# Fitting an antibody to a patchwork of grease and charge

The site on this DUF370 domain-containing protein from Bacillaceae poses a mixed chemical problem. Its helices, strands and loops put hydrophobic side chains beside acidic and basic ones. Covering the first kind is generally favorable, while covering the second strips away water that is costly to lose.

The target sequence: MYLHIGEDILVKTDEVIAILDKQILQSSFIMREFLDRKKEMTVNLAKGSIKSIVVTNKHIYYSPLASVTLKKRSQQKTILINGS

The starting antibody Fv: VH: QVQLVQSGAEVKKPGASVKVSCKASGYNLSHYELSWVRQAPGQGIEWMGWILPFFDVTNYAQKVQGRVTMTTDRSTSTAYMDLRSLRSDDTAVYYCARLTNHGSFFKDDDDDGAVWGQGTTVTVSS VL: DVVMTQSPLSLPVTLGQPASISCRSSQSLLLSSGNNYLNWFQQRPGQSPRRLIYKASNRDSGVPDRFSGSGSGTDFTLKISRVEAEDVGFYYCMQDLQAPYTFGGGTKVEIK

Computed backbone of the complex, before any changes:
């Protein structure tokens, strides 16, 4: 299962540790310190403003897509029609 | 060379607003946390807030909350601090500054030095 | 808010002699990462401040090695091993663990 996070980048859903709204940086110093310490793993996917931060084991992505949108997509599963 | 160059001194009356500019050169303004601080005559240093320009996220000190707006213009590499409803106790030298190392979030950013603007004197008098 | 308390407020020193400035925070500045979020700034007369020390003990680029920082948790010290005439001015500690960032009240260093 893959999650599209912007700029045609796909990440495996099971590799996603967290999907965060950018506003968490206002109040969470622990998250700010984490991102600074791990800045070597960052990938900027936004050409303009970003809306979310996607944390995986290998990379931290700055995404132009809203955290709500990405969380909804990450919960989407292929379902069989009629439950059969 | 990394530097922050601020706009010139301002004299204002109580109730007016002031907008101080801070132009960055030698580094990418959008990649680093930028703080605004002030120093009243003969006094210590008071932090007013920061902006994370890349994220467009701000944090304002409670004393100025509701009266201050911090912004950046990426096209001119310039930050702004707008302080409204001025009072006589807002008389101070205002600085923009890159105060801290933990405000950089990009793998190619290796400049972790502190940088201060030259200061902007704002005088509020009747 | 984290309260930062500096002592002394005034520090007259003799050229060539050591100087020591104390800073105490109302809560620990040590994070689980092992970093202490404490900075020291120098403000010479008529100038903007400049950072001397970050993360309690790291000298900033271009800062003479006569300046050193030490301490952890709530108690921090800035030392000048041999005071020079150019060291006159105000010194401030600042915590950057959490907003609002807060400064100590300052220490005036002057030659007696």
């Amino acid at each position: 299962m893959y999650l599209h996070i912007g700029e045609d980048i796909l990440v495996k859903t099971d590799e996603v540790i967290a999907i965060l709204d950018k506003q968490i940086l206002q109040s969470s110093f622990i998250m700010r310190e984490f991102l600074d310490r791990k800045k070597e793993m960052t990938v900027n996917l936004a050409k303009g403003s970003i809306k979310s931060i996607v944390v995986t084991n290998k990379h931290i992505y700055y995404s132009p897509l809203a955290s709500v949108t990405l969380k909804k997509r990450s919960q989407q599963k292929t379902i069989l029609i009629n439950g059969s | 060379q990394v530097q922050l160059v601020q706009s010139g001194a301002e004299v204002k009356k109580p109730g007016a607003s002031v907008k101080v500019s801070c132009k960055a050169s030698g580094y990418n303004l959008s990649h680093y946390e930028l703080s605004w601080v002030r120093q009243a005559p003969g006094q210590g240093i008071e932090w007013m807030g920061w902006i994370l320009p890349f994220f467009d996220v701000t944090n304002y000190a409670q004393k100025v909350q509701g009266r201050v707006t911090m912004t950046t213009d990426r096209s001119t590499s310039t930050a702004y601090m707008d302080l409204r409803s001025l009072r006589s106790d807002d008389t101070a030298v205002y600085y923009c500054a890159r105060l801290t190392n933990h405000g950089s979030f990009f793998k190619d950013d290796d400049d972790d030095g502190a940088v201060w603007g030259q200061g902007t004197t704002v005088t509020v008098s009747s | 808010d984290v309260v930062m308390t500096q002592s002394p407020l005034s520090l007259p020193v003799t050229l060539g002699q050591p100087a020591s400035i104390s800073c105490r925070s109302s809560q620990s500045l040590l994070l689980s990462s092992g970093n202490n979020y404490l900075n020291w700034f120098q403000q010479r007369p008529g100038q903007s401040p400049r950072r001397l020390i970050y993360k309690a003990s790291n000298r900033d680029s271009g800062v003479p090695d006569r300046f050193s920082g030490s301490g952890s948790g709530t108690d921090f010290t800035l030392k000048i091993s041999r005071v020079e005439a150019e060291d006159v001015g105000f010194y401030y500690c600042m915590q950057d663990l959490q907003a609002p960032y807060t400064f100590g009240g300052g220490t005036k260093v002057e030659i007696k």

Everything here, structures and binding outcomes alike, was computed and not measured in an assay. In each round a script altered the incumbent, the best design so far. Antibody residues carry a VH or VL label, and unlabeled residues belong to the target. Numbering is sequential along each chain.

## Round 1: VH L52Q

VH L52Q sent predicted affinity sharply down. The leucine, in CDR-H2, had rested against L25 on a target helix, and with glutamine the antibody could not be placed reliably. A polar amide was probably a poor partner for that hydrocarbon side chain. The starting design remained the incumbent.

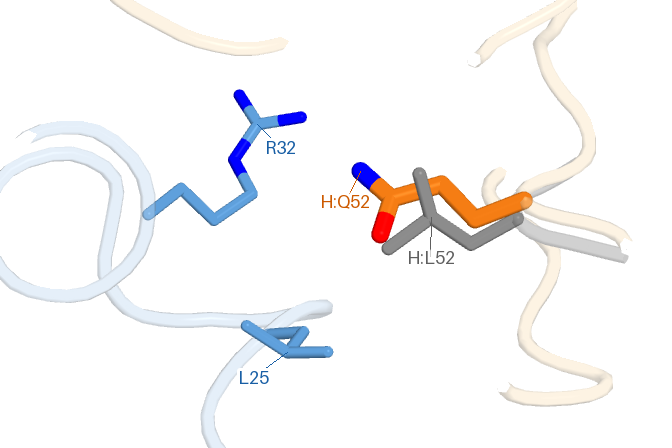
VH L52Q near target L25 and R32, with the old side chain in gray, the new one in orange and target residues in blue. Dashes in these pictures mark polar contacts in a single prediction; the text goes by what most predictions agree on, which may be fewer bonds.

## Round 2: VH F55L/VL Y101W

Grafting VH F55L/VL Y101W onto the incumbent greatly loosened its predicted grip. VH F55, in CDR-H2, had nestled among L25, I50, I53 and Y62 while its backbone hydrogen-bonded to K22. VL Y101, in CDR-L3, had only grazed R32.

The variant had no dependable binding geometry and was dropped. Losing the well-surrounded phenyl ring is a plausible cause, but the tryptophan may also have contributed.

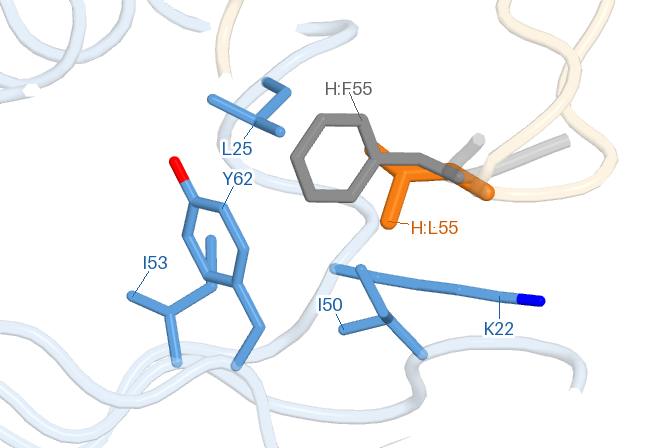
VH F55L with target K22, L25, I50, I53 and Y62.

## Round 3: VL Y101K

With VL Y101K in place, predicted binding was about the same as the incumbent's. The lysine put a positive charge near the positive R32, and CDR-H3 lost some contact with T42, N44 and Y62. These contacts don't explain the neutral result, though a flexible side chain on the fringe may be easy to accommodate. The tyrosine stayed.

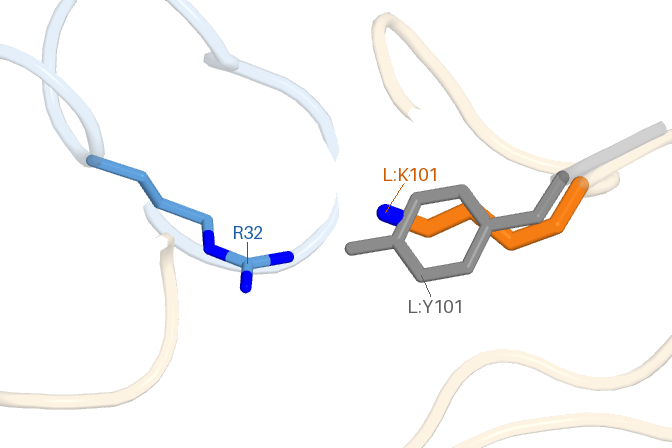
VL Y101K beside target R32.

## Round 4: VH E33M

For VH E33M, binding was expected to fall steeply. This CDR-H1 glutamate had formed a salt bridge with R32, and no convincing complex emerged without it. Methionine has similar reach but no charge, so it probably left the arginine without a counter-charge. The change was discarded.

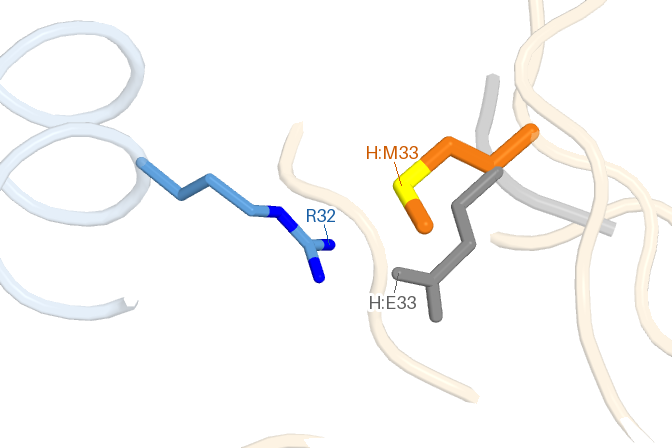
VH E33M and target R32, with the variant laid onto the earlier design's pose.

## Round 5: VH F106Y

Against the target, the VH F106Y form was predicted to outperform the incumbent. The CDR-H3 phenylalanine had lain against N44 and Y62. Tyrosine kept those neighbors and extended along the strand to T42 and V43. Elsewhere, VH F55 gained packing against K22, while VH F105 lost its packing against Y62.

The hydroxyl seems to have suited this partly polar strand without sacrificing the ring's contacts. This design became the incumbent.

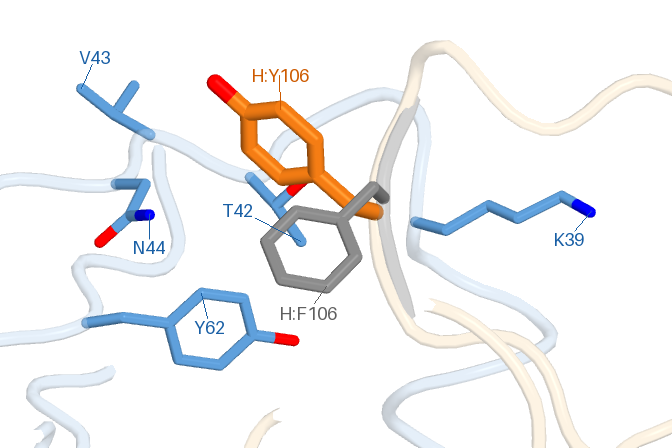
VH F106Y with target K39, T42, V43, N44 and Y62.

## Round 6: VH L52W

VH L52W brought a large drop in computed affinity and was rejected. Where leucine had met L25, tryptophan yielded no trustworthy pose. Its double ring was probably too bulky. Together with the glutamine result, this suggests that the position needs both nonpolar character and modest size.

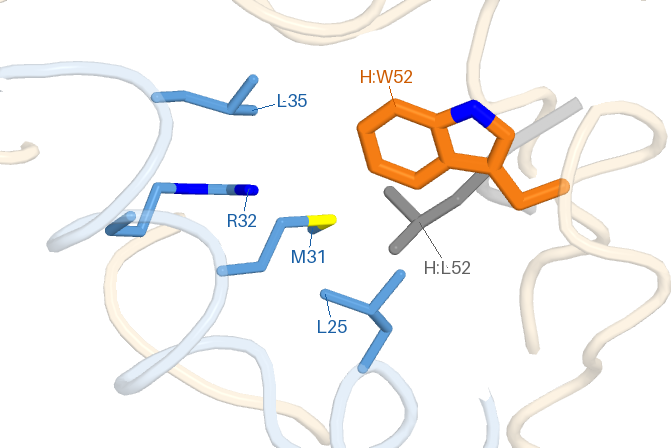
VH L52W with target L25, M31, R32 and L35.

## Round 7: VH W50L

Putting VH W50L into the incumbent severely weakened its modelled hold. The CDR-H2 tryptophan had spanned Q26 and R32, and the leucine variant's placement was uncertain. A broad aromatic face can lie against amide and guanidinium groups, a job that the smaller leucine presumably could not do. Tryptophan was retained.

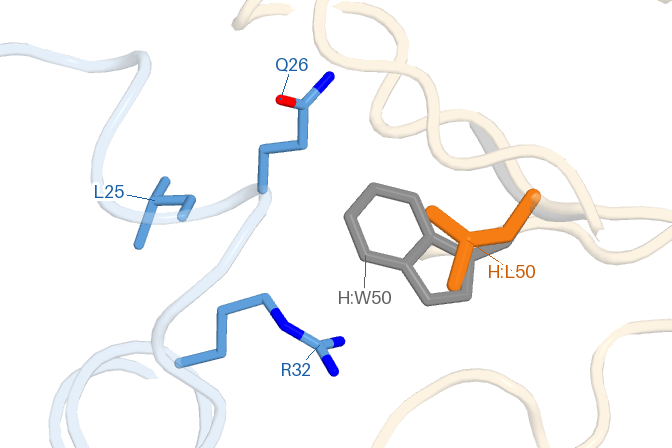
VH W50L with target L25, Q26 and R32, the variant laid onto the earlier design's pose.

## Round 8: VL D96G

With VL D96G, predicted binding was essentially unchanged. The CDR-L3 aspartate had only brushed F29, and glycine made no lasting contact with the target. There was apparently little to lose or gain by removing this side chain, and the incumbent stood.

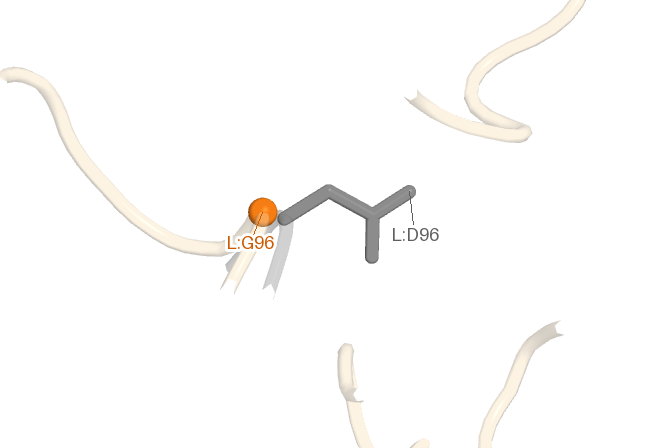
VL D96G, with no target residue close enough to be drawn.

## Round 9: VL A99D

For VL A99D, binding was expected to rise. Alanine at this CDR-L3 position had no consistent partner, whereas aspartate formed a salt bridge with R32. VH S104 also settled against K39, although VH N59 lost its hydrogen bond to the backbone of Q26.

Giving an idle position a charge complementary to the arginine is the likeliest source of the gain. The change joined VH F106Y in the incumbent.

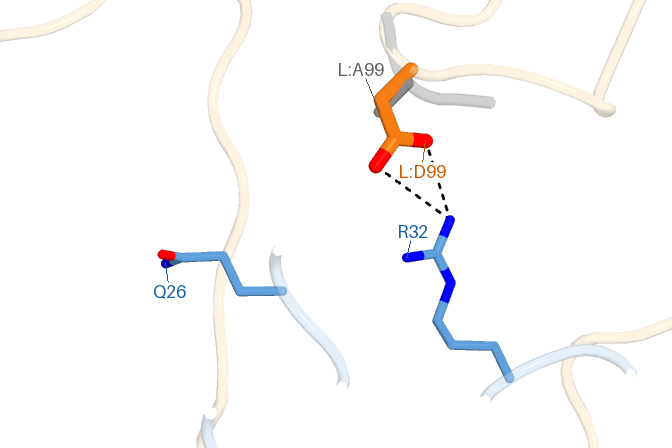
VL A99D with target Q26 and R32.

## Round 10: VH Y106F/VL D99P

The VH Y106F/VL D99P form was predicted to perform far worse than the incumbent. Returning to phenylalanine gave up T42 and V43, while proline traded the R32 salt bridge for contact with F29. Among other rearrangements, VH W50 came away from R32 and VL S33 gained a hydrogen bond to target E33.

The pair removed both earlier gains at once, so the loss cannot be apportioned. Neither change was kept.

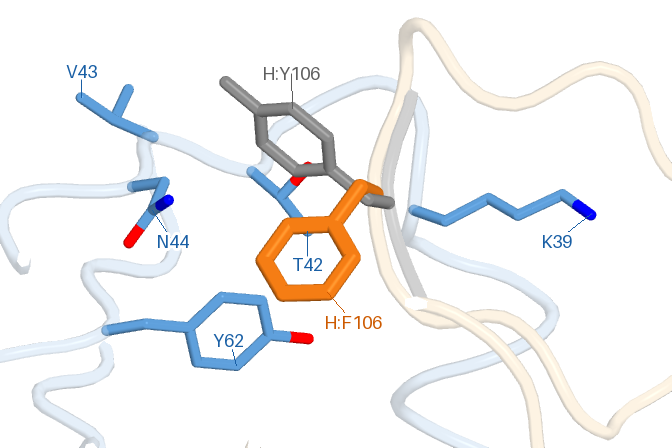
VH Y106F with target K39, T42, V43, N44 and Y62.

## Round 11: VL Y37I/VL D99Q

Predicted affinity fell a long way with VL Y37I/VL D99Q. In CDR-L1, VL Y37 had leaned on F29 and hydrogen-bonded to target E33, but isoleucine found no regular partner. The R32 salt bridge from VL D99 vanished too, and the antibody shifted, bringing the new glutamine against N57 with hydrogen bonds from its backbone.

Those bonds apparently did not compensate for the lost helix contacts. Either change could have driven the shift, and both were discarded.

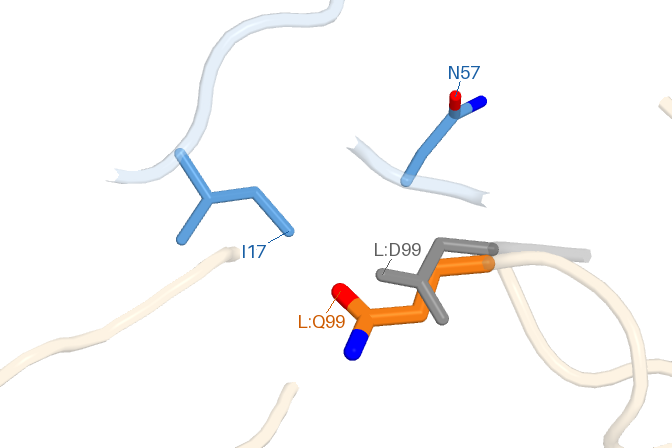
VL D99Q with target I17 and N57, the old binder laid onto the new pose.

## Round 12: VH F105L

Introducing VH F105L left the predicted grip much looser. The CDR-H3 phenylalanine had pressed against R32 and L35. Leucine kept L35 and the backbone hydrogen bond to Y62, but touched D36 in place of R32. VH S104 also lost hold of K39, and VH F55 its packing against K22.

The flat ring may both cover the arginine and brace the loop around it. Phenylalanine stayed.

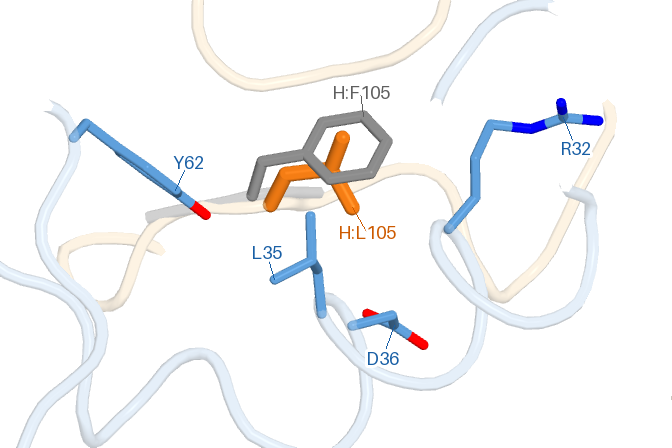
VH F105L with target R32, L35, D36 and Y62.

## Round 13: VH F55N

With VH F55N in place, modelled binding was far weaker, and the incumbent was unchanged. The ring had been surrounded by K22, L25, I50, I53 and Y62, whereas asparagine gave no well-defined complex. A small polar side chain probably could not fill this largely greasy patch. The result also makes VH F55L a stronger suspect in round 2, without proving it responsible.

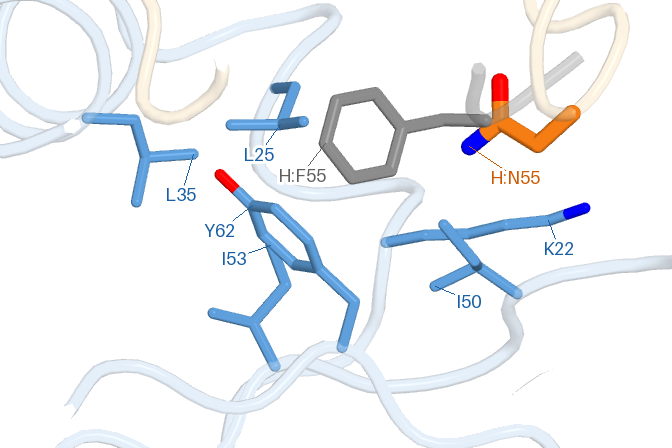
VH F55N with target K22, L25, L35, I50, I53 and Y62, the variant laid onto the earlier design's pose.

## Round 14: VH K107Y

For VH K107Y, binding was expected to fall. The CDR-H3 lysine had lain against E40 and T42, with backbone hydrogen bonds to K39 and T42 and a side-chain bond to the backbone of T42. Tyrosine kept only the E40 contact, and neighboring VH Y106 lost T42 and V43.

A stiff ring probably disturbed the loop's fit along the strand, and it also removed a positive charge near E40. Lysine was retained.

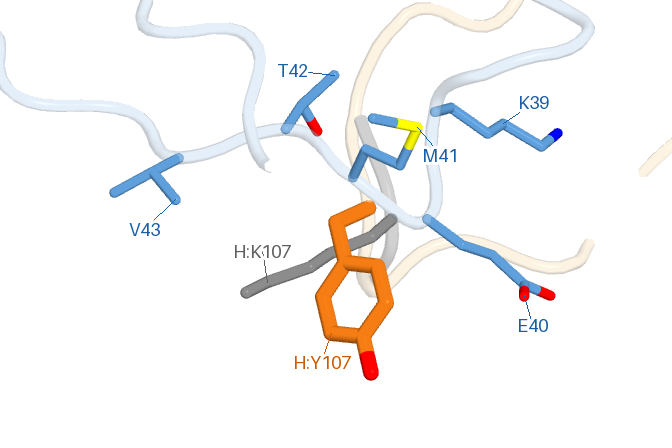
VH K107Y with target K39, E40, M41, T42 and V43.

## Round 15: VH F54Y/VH D56G

The VH F54Y/VH D56G form fared far worse than the incumbent in the binding prediction. In CDR-H2, VH F54 had touched N44, I50 and Y62. Tyrosine lost Y62 but added a hydrogen bond to N44 and a backbone bond with I50. VH D56 had only skimmed K22, and glycine made no persistent contact. VH F55's packing against K22 and VH S104's contacts with K39 also disappeared.

Glycine may have loosened the loop, or the hydroxyl may have displaced the ring. Despite its new hydrogen bonds, the pair was dropped.

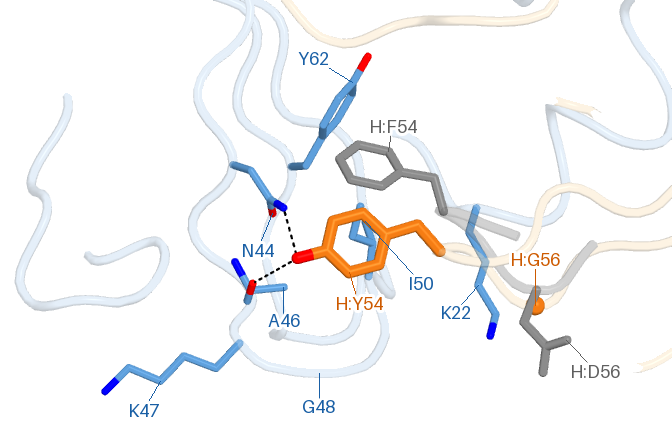
VH F54Y/VH D56G with nearby target residues, including K22, N44, I50 and Y62.

## Round 16: VL Y37N

VL Y37N lowered computed affinity sharply and was not kept. Tyrosine had offered a ring to F29 and a hydrogen bond to target E33, while asparagine scarcely reached either. VH S104 also lost its packing against K39. Asparagine can hydrogen-bond, so the shortfall was probably in length and surface, which would also fit isoleucine's lack of contact in round 11.

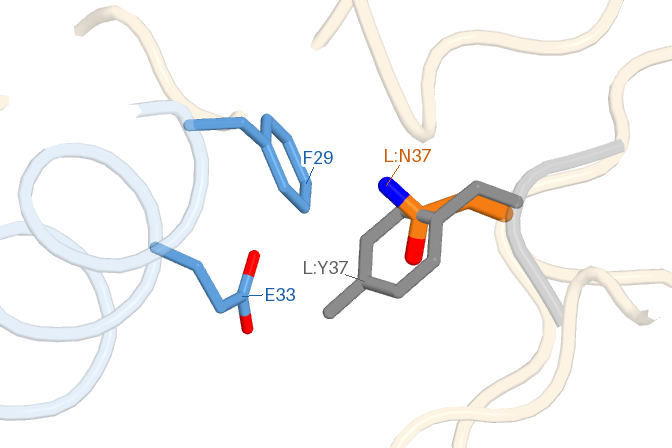
VL Y37N with target F29 and E33.

## Round 17: VH F54M/VL S33N

Grafting VH F54M/VL S33N onto the incumbent improved its predicted grip, and both changes were kept. Methionine held on to I50 and Y62 while giving up N44. In CDR-L1, the asparagine made only glancing contact with target E33, as the serine had.

Flexible methionine may fit the hydrophobic surface more comfortably, but the contacts offer no clear explanation, and neither change was tested alone.

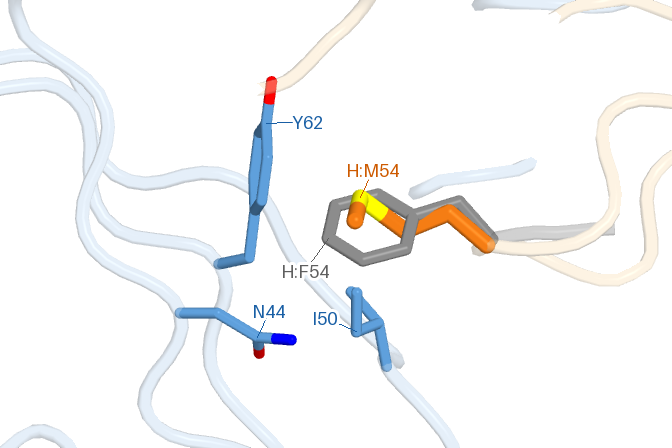
VH F54M with target N44, I50 and Y62.

## The resulting design

The best design combined VH F54M/VH F106Y with VL S33N/VL A99D. It was predicted to bind far better than the starting antibody, and its interface was modelled with confidence.

Its sequence: VH: QVQLVQSGAEVKKPGASVKVSCKASGYNLSHYELSWVRQAPGQGIEWMGWILPMFDVTNYAQKVQGRVTMTTDRSTSTAYMDLRSLRSDDTAVYYCARLTNHGSFYKDDDDDGAVWGQGTTVTVSS VL: DVVMTQSPLSLPVTLGQPASISCRSSQSLLLSNGNNYLNWFQQRPGQSPRRLIYKASNRDSGVPDRFSGSGSGTDFTLKISRVEAEDVGFYYCMQDLQDPYTFGGGTKVEIK

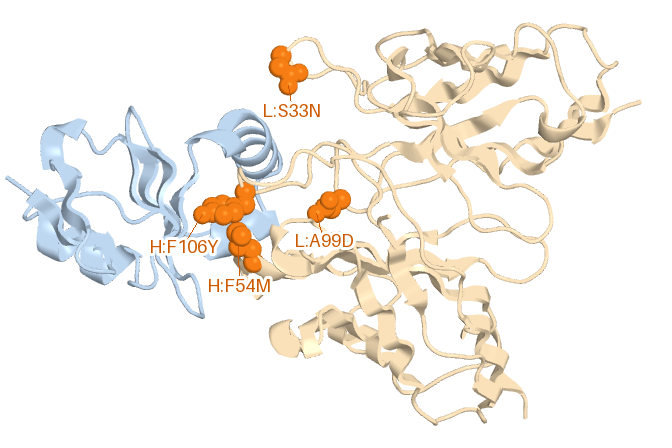
The whole final complex, with the target in pale blue, the binder in pale orange and side chains that differ from the start as orange spheres.

## What this target wants from a binder

The predictions favor well-fitted hydrophobic side chains over L25, I50, I53 and Y62. That means phenylalanine at VH 55 and leucine at VH 52, where polar and bulky replacements both did badly. Methionine appears to suit VH 54, though it was only tested alongside VL S33N.

Around R32, they favor acids and aromatic faces together: VH E33 and VL D99 for charge, with VH W50 and VH F105 for cover. Nearby, F29 is best served by a side chain with the reach and ring of VL Y37. Along the strand from T42 to N44, they favor the hydroxyl-bearing ring of VH Y106 beside the flexible, hydrogen-bonding VH K107.

They argue against shrinking VH W50, VH F55, VH F105 or VL Y37, removing the acids that suit R32, or assuming that a new hydrogen bond means a better design. The fringe positions VL 96 and VL 101 each tolerated a substitution without benefit. The clearest predicted gains came from extending an existing contact and from giving an unused position a complementary charge.